# Edits to a minibinder against a Lachnospiraceae sugar diacid recognition domain-containing protein

The target was a sugar diacid recognition domain-containing protein from Lachnospiraceae.

Target sequence: MITYISHTLAQQIVNTIKDVCSYDINFINPSGTIIASTNSARIGTFHEIGRKAAATGVTIEVAESENFTGTRQGINMPLYHEDNLLAVIGITGSPEKVRKYAFLAQRITSLLIREQELASIVSIRQIRSILSSVPCSTAIHRTRNTF

Starting binder: DDDEDDDRIYVYDEETGEEREISESELREYAKNGYVARIVANLERDDYGRRVYYIILTPKKKQ

This is the structural model for those sequences.
Amino acid sequence: MITYISHTLAQQIVNTIKDVCSYDINFINPSGTIIASTNSARIGTFHEIGRKAAATGVTIEVAESENFTGTRQGINMPLYHEDNLLAVIGITGSPEKVRKYAFLAQRITSLLIREQELASIVSIRQIRSILSSVPCSTAIHRTRNTF
Amino acid sequence: DDDEDDDRIYVYDEETGEEREISESELREYAKNGYVARIVANLERDDYGRRVYYIILTPKKKQ
């Protein structure tokens, strides 16, 4: 079960979406922080409307951005994975121009998250297989390695 | 140090000019039914410094 999205995966997502639509893309965590962006200067900054979209679960379009902290015009779409809010995807640009890419951006994001989830499951199974071939007398104490 | 729980959200009717306050929980129900919120250009704070959002709710269009 994925409970957060790594910076690396988030950056892959925004880069992939921009390759398709040519607009700048922000990956915003539920606290409103941009954790990945196709404009690297935005990373680490607060995105006010991104946080509101996360809190309400509704897609929010912003046509005028001067009154909002860290938010430019665009569309901010909550991302759900297995009924859990993971992030908000922001597409920067006039809502009229970028709205047609909203569905595609959501589909690309979901696909990439699913692919990463499956890759992690395979890796865990491979590690367990290796550990099962080790004799019990060499087992490492688990309590020291829990993260 | 963040007071986001005190935000006020109003839904605006473009035809009549009327507005009504909407709760975040009610807005989540609209989201479940496929509505999108568009923010009207004005951002205001009330007399208590709470952020006030004016939105228009529209259903998503079919493909």

All structures and binding changes were computed from modelled interfaces, not measured.

## The third strand, helix and terminal loops

With the binder edits aspartate 2 to alanine and arginine 38 to tyrosine, the first mutant was predicted to underperform the parent sequence. Asp2 had made no steady contact, while Arg38 had rested on target Glu61, near the like-charged target Arg99. Removing that possible repulsion brought no net benefit, and the mutant could not be placed reliably.

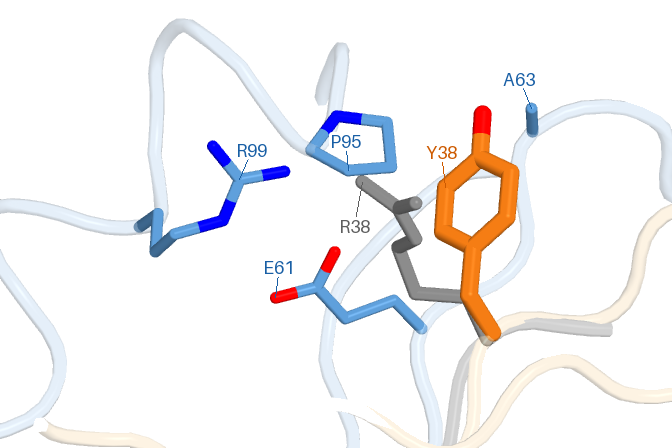
Arginine 38 to tyrosine near target Glu61 and Arg99, with the old side chain gray, the new one orange and target residues blue. Here and below, any dashes link polar atoms that lie close in one sampled model; the text follows the consensus of the predictions, so the two can differ.

The computed effect of aspartate 2 to glutamate with alanine 31 to leucine was unfavorable. The binder's helical Ala31 had sat against target Gly57 and Val58, where leucine may have been too bulky, although the mutant's binding mode was uncertain.

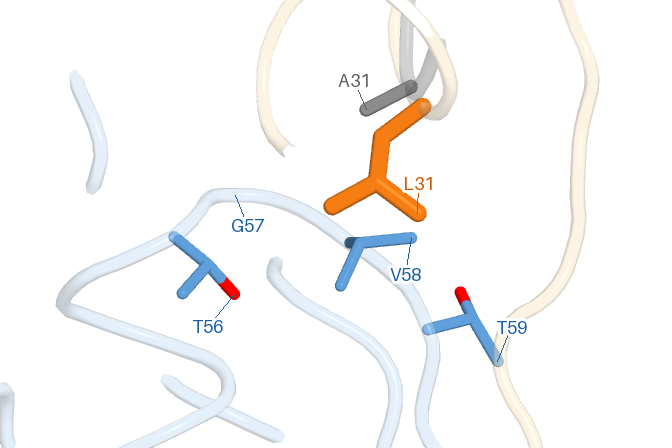
Alanine 31 to leucine, overlaid on the parent's pose, beside target Gly57 and Val58.

The mutant carrying alanine 37 to threonine and tyrosine 53 to histidine was modelled as binding less strongly than the parent sequence. Binder Ala37 had paired its backbone with target Thr59 and Glu61, and binder Tyr53 had hydrogen-bonded to target Glu48. No dependable complex emerged, but β-branching at 37 or a shorter reach at 53 could have been responsible.

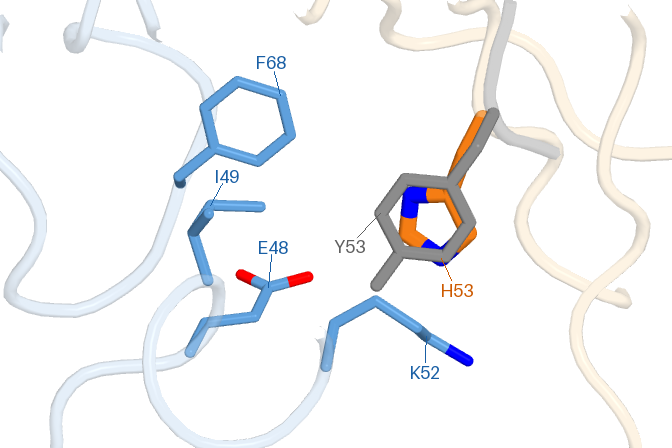
Tyrosine 53 to histidine, overlaid on the parent's pose, with target Glu48, Ile49, Lys52 and Phe68.

Computationally, the binder with glutamate 4 to aspartate and lysine 60 to methionine bound comparably to the parent sequence, though its placement was doubtful. Both positions were peripheral: Glu4 had lacked a steady partner, and Lys60 had only grazed target Gln106. The starting binder remained the parent.

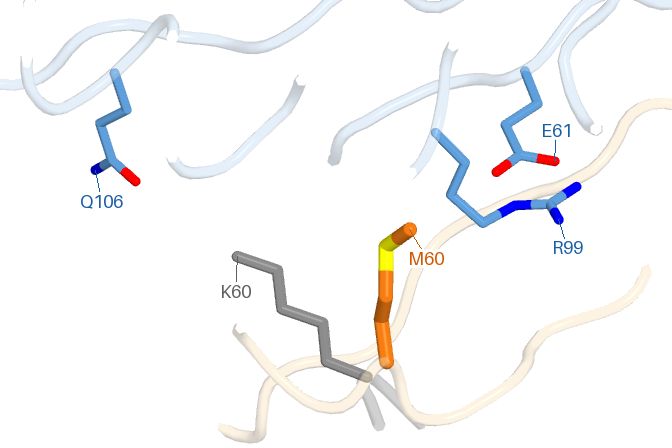
Lysine 60 to methionine near target Glu61, Arg99 and Gln106.

## The loop after the third strand and the surrounding sheet

Given isoleucine 9 to threonine and alanine 41 to proline, the model expected greatly improved binding. Neither original residue had engaged the target steadily. Binder Thr9 now hydrogen-bonded to target Lys52, and Pro41 lay against target Glu64 and Asn67, perhaps stiffening its own loop. Binder Asn42 and Arg51 also gained hydrogen bonds to target Asn67, while some packing by binder Arg28, Arg38 and Arg51 was lost. The edits' contributions could not be separated, and both were carried forward.

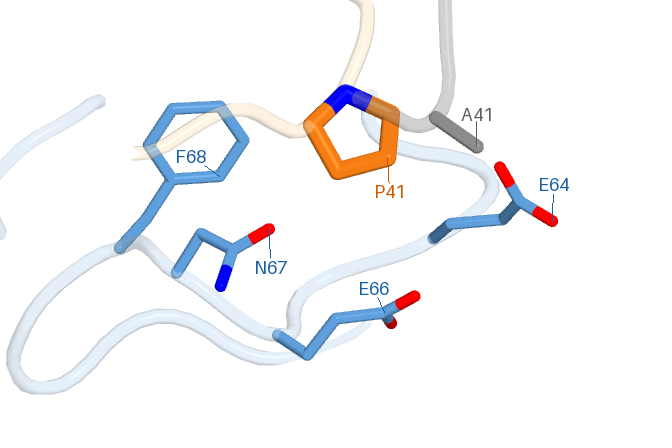
Alanine 41 to proline beside target Glu64, Glu66, Asn67 and Phe68.

With arginine 38 to tryptophan and proline 41 to leucine included, the binder was predicted to fall far below the new parent sequence. Its Arg38 had only brushed target Glu61, so losing the proline's fit against target Glu64 and Asn67 was a plausible cause. Without a trustworthy pose, the bulky tryptophan could not be excluded.

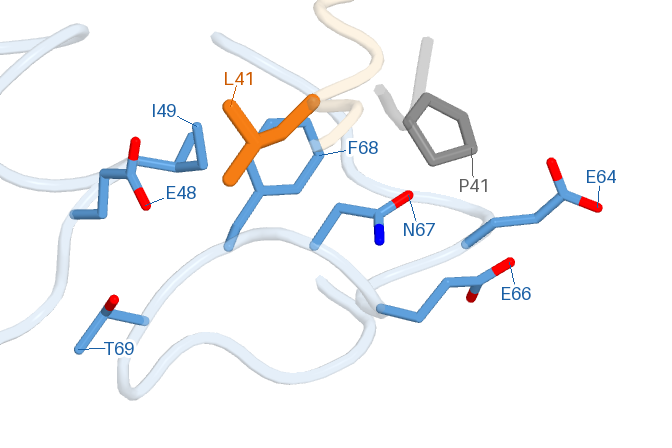
Proline 41 to leucine, overlaid on the parent's pose, near target Glu64, Asn67 and Phe68.

The calculated effect of glutamate 24 to serine, leucine 27 to methionine, alanine 37 to lysine and arginine 51 to leucine was strongly unfavorable, and the binding geometry was unresolved. Leucine could not reproduce binder Arg51's salt bridge to target Glu48 or its hydrogen bond to the backbone of target Asn67. Lysine may also have crowded target Val58 and Ile60, and the helix edits altered residues touching target Ala55 and Thr56.

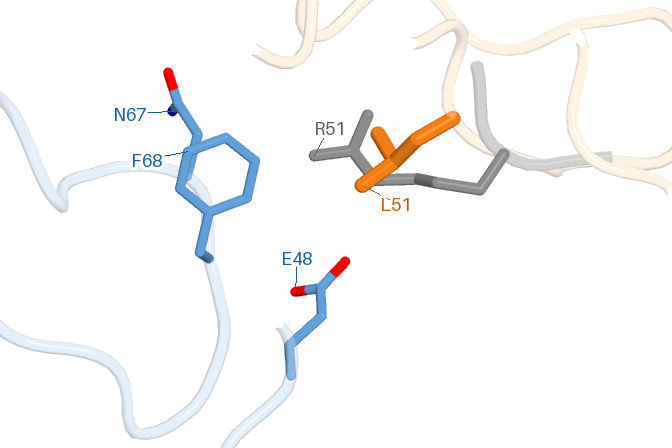
Binder arginine 51 to leucine, overlaid on the parent's pose, with target Glu48, Asn67 and Phe68.

The mutant with alanine 31 to leucine and valine 40 to tryptophan was predicted to bind far less strongly than the parent sequence, with no clear docked position. Binder Val40 had scarcely reached target Phe68, whereas Ala31 had contacted target Val58. This second loss with Leu31 suggested limited room there, though leucine was never tested alone.

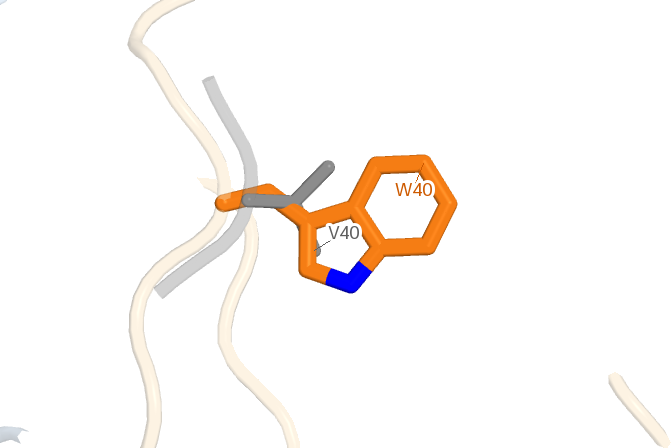
Valine 40 to tryptophan, overlaid on the parent's pose, with no target residue near enough to be drawn.

In the calculations, the binder carrying threonine 9 to tyrosine and leucine 43 to tyrosine compared very unfavorably with the parent sequence. Position 9 exchanged its hydrogen bond to target Lys52 for packing on target Thr56. Tyr43 merely skimmed target Asn67 and Phe68, where leucine had rested against Asn67, and binder Tyr53 lost its packing on target Glu48. The larger rings apparently fitted less well.

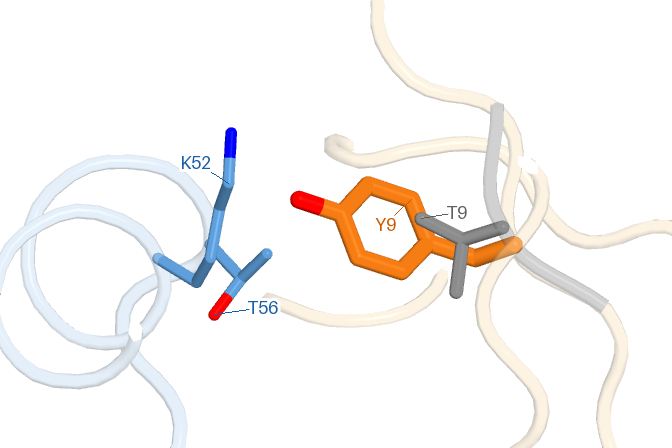
Threonine 9 to tyrosine beside target Lys52 and Thr56.

## The helix face and first strand

For glutamate 4 to aspartate, glutamate 24 to asparagine, leucine 27 to isoleucine and valine 40 to leucine, the model expected improved binding. Binder Glu24 had leaned on target Ala55, whereas Asn24 hydrogen-bonded to target Lys52 and contacted Thr56. Ile27 kept the leucine's contact with target Thr56 and added the hydrophobic Val58. Binder Pro41 replaced Asn42 in hydrogen bonding to target Asn67, and binder Arg51 and Gln63 gained packing on target Phe68 and Arg99, respectively. Asp4 and Leu40 made only marginal contact, so the helix edits seemed the likelier contributors, though neither was isolated. All four edits entered the parent sequence.

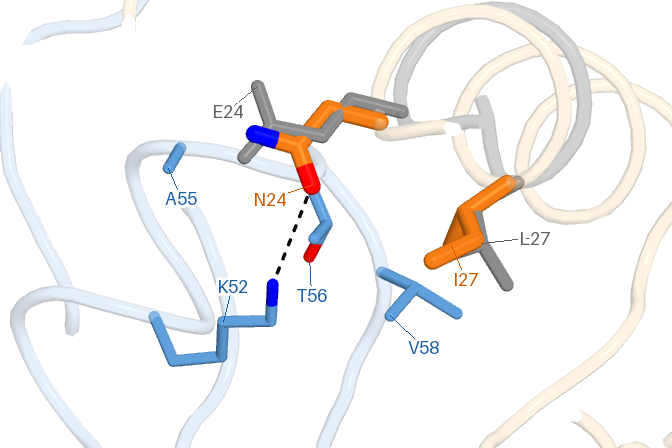
Glutamate 24 to asparagine and leucine 27 to isoleucine, facing target Lys52, Ala55, Thr56 and Val58.

Once asparagine 24 to lysine, isoleucine 27 to arginine, alanine 31 to glutamine and isoleucine 39 to threonine were included, the binder was expected to trail the parent sequence badly. No reliable complex was obtained. The edits put positive charge near target Lys52 and polar groups at positions facing target Val58. Threonine probably also suited the greasy patch of target Ile60, Val62 and Phe68 less than Ile39 had.

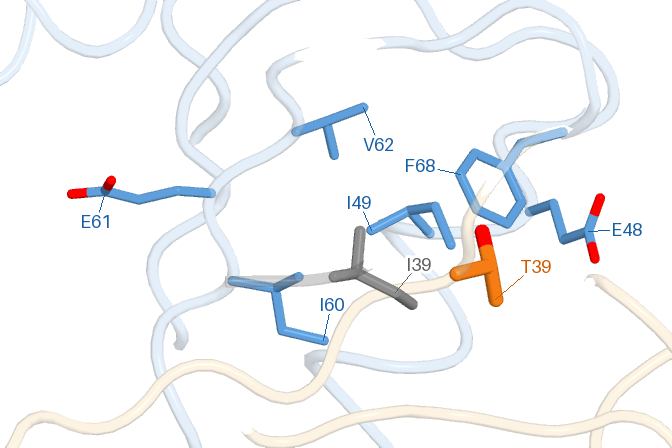
Isoleucine 39 to threonine, overlaid on the parent's pose, near target Ile60, Val62 and Phe68.

The predicted effect of aspartate 7 to glutamate with leucine 43 to lysine was essentially null. The longer Glu7 kept the salt bridge to target Lys52 and added one to target Arg51, while Lys43 lay against target Asn67 as leucine had. Losing the hydrogen bond from binder Asn24 to target Lys52, and binder Arg51's packing on target Phe68, may have offset the gain. Neither edit was kept.

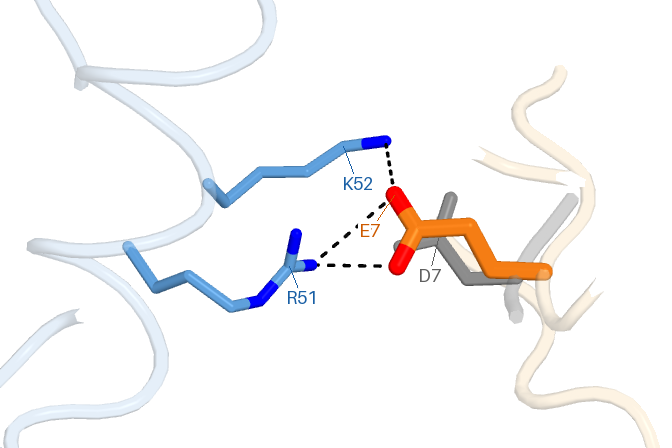
Aspartate 7 to glutamate beside target Arg51 and Lys52.

## The rim of the hydrophobic patch and neighboring positions

The isoleucine 39 to valine, tyrosine 53 to leucine mutant was computed to bind less strongly than the parent sequence. Binder Val39 preserved the hydrophobic contacts and backbone pairing, and also touched target Ile49. Leu53 still met target Lys52 and Phe68 but, lacking a hydroxyl, lost the hydrogen bond to target Glu48, a likely source of the decline.

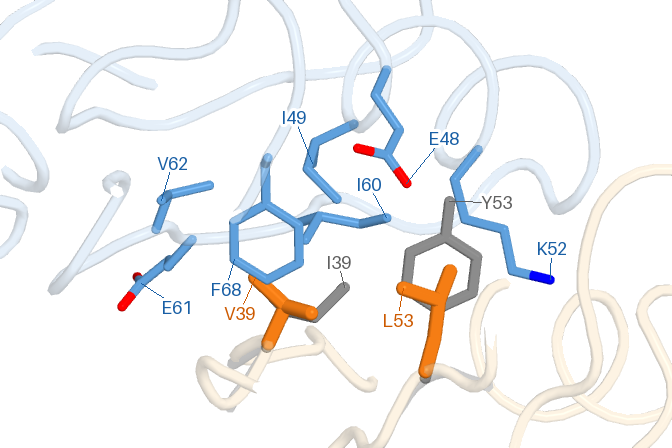
Isoleucine 39 to valine and tyrosine 53 to leucine, near target Glu48, Lys52, Ile60, Val62 and Phe68.

As modelled, the binder with arginine 28 to asparagine, leucine 40 to tyrosine, proline 41 to glutamate and tyrosine 53 to leucine bound unfavorably relative to the parent sequence. Position 28 shifted its hydrogen bond from the backbone of target Ala55 to that of Thr56. Tyr40 and Glu41 found no steady partners, so the proline's contacts with target Glu64 and Asn67 disappeared. Leu53 again missed target Glu48, and binder Asp7 lost its salt bridge to target Lys52.

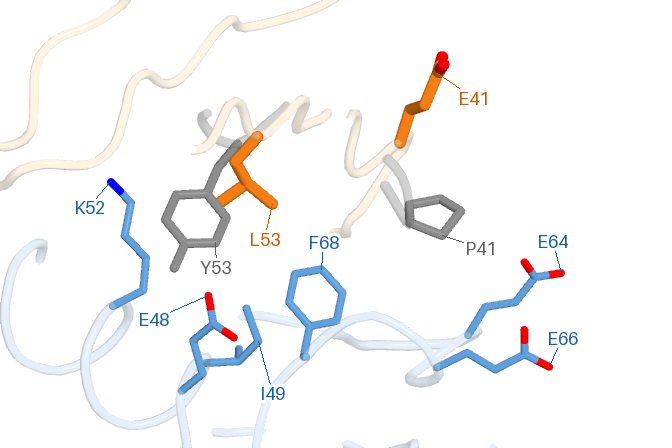
Tyrosine 53 to leucine and proline 41 to glutamate, near target Glu48, Lys52, Glu64 and Phe68.

Given arginine 28 to histidine, alanine 31 to glutamate, alanine 37 to glutamate and proline 41 to glutamate, the model expected sharply diminished binding and settled on no pose. Carboxylates replaced small binder residues facing the nonpolar target Val58 and Ile60, and Glu41 may have been repelled by target Glu64. Histidine may also have been too short to reach the backbone of target Ala55.

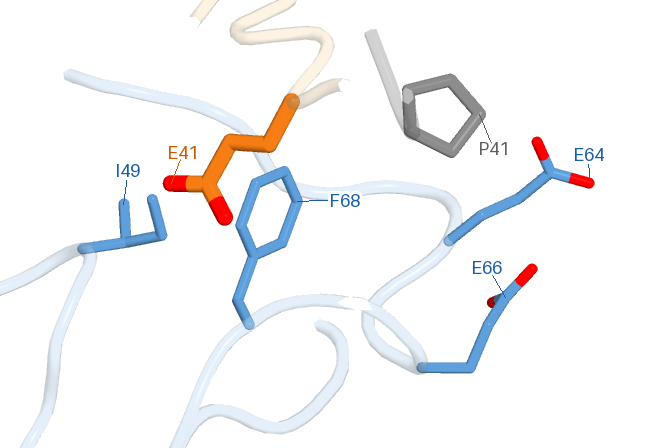
Proline 41 to glutamate, overlaid on the parent's pose, near target Glu64, Glu66 and Phe68.

With aspartate 7 to glutamate, tyrosine 12 to leucine, leucine 43 to lysine and threonine 58 to arginine, the binder was predicted to track the parent sequence closely. Its Glu7 and Lys43 reproduced the earlier trade of contacts, while positions 12 and 58 made no steady target contact before or after. The parent was retained.

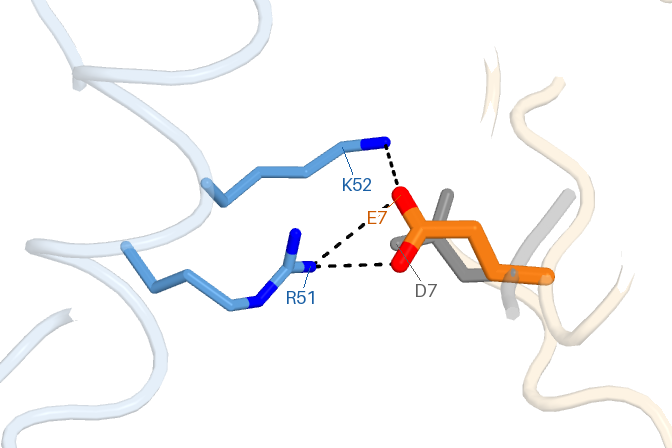
Aspartate 7 to glutamate with target Arg51 and Lys52.

## What the target favored

The best design carried Asp4, Thr9, Asn24, Ile27, Leu40 and Pro41. It had a confidently modelled interface and was predicted to bind far better than the starting binder.

Final binder: DDDDDDDRTYVYDEETGEEREISNSEIREYAKNGYVARILPNLERDDYGRRVYYIILTPKKKQ

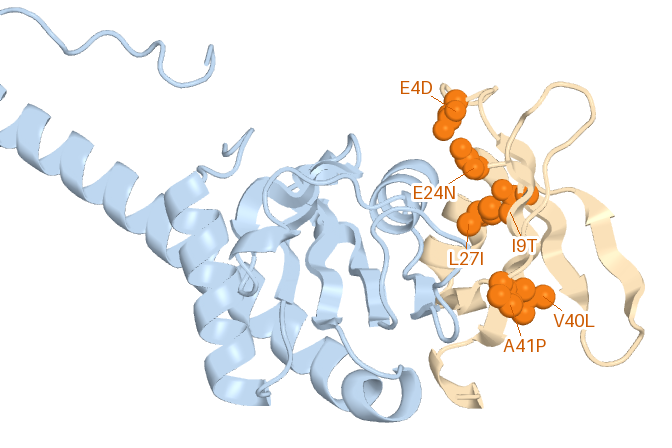
The final complex, with the target pale blue, the binder pale orange and side chains differing from the start as orange spheres.

The predictions favored a binder strand paired with the backbone of target Thr59 and Glu61, with a small alanine at 37 and an aliphatic residue at 39 covering target Ile60, Val62 and Phe68. On the binder's helix, they favored Ile27 and a small Ala31 against target Val58, with Arg28 reaching the backbone of target Ala55.

Around this core, the model preferred an acid at binder position 7 and the compact, polar Thr9 and Asn24 for target Lys52. It also favored binder Arg51 and Tyr53 for target Glu48, and Pro41 against the target's Glu64–Asn67 loop. Leucine or lysine served at binder position 43.

Because edits came in groups, these preferences remained inferences. The predictions argued against bulk or charge at binder positions 31 and 37, polar residues at 27 and 39, large rings at 9, 38, 40 and 43, and replacing Pro41, Arg51 or Tyr53.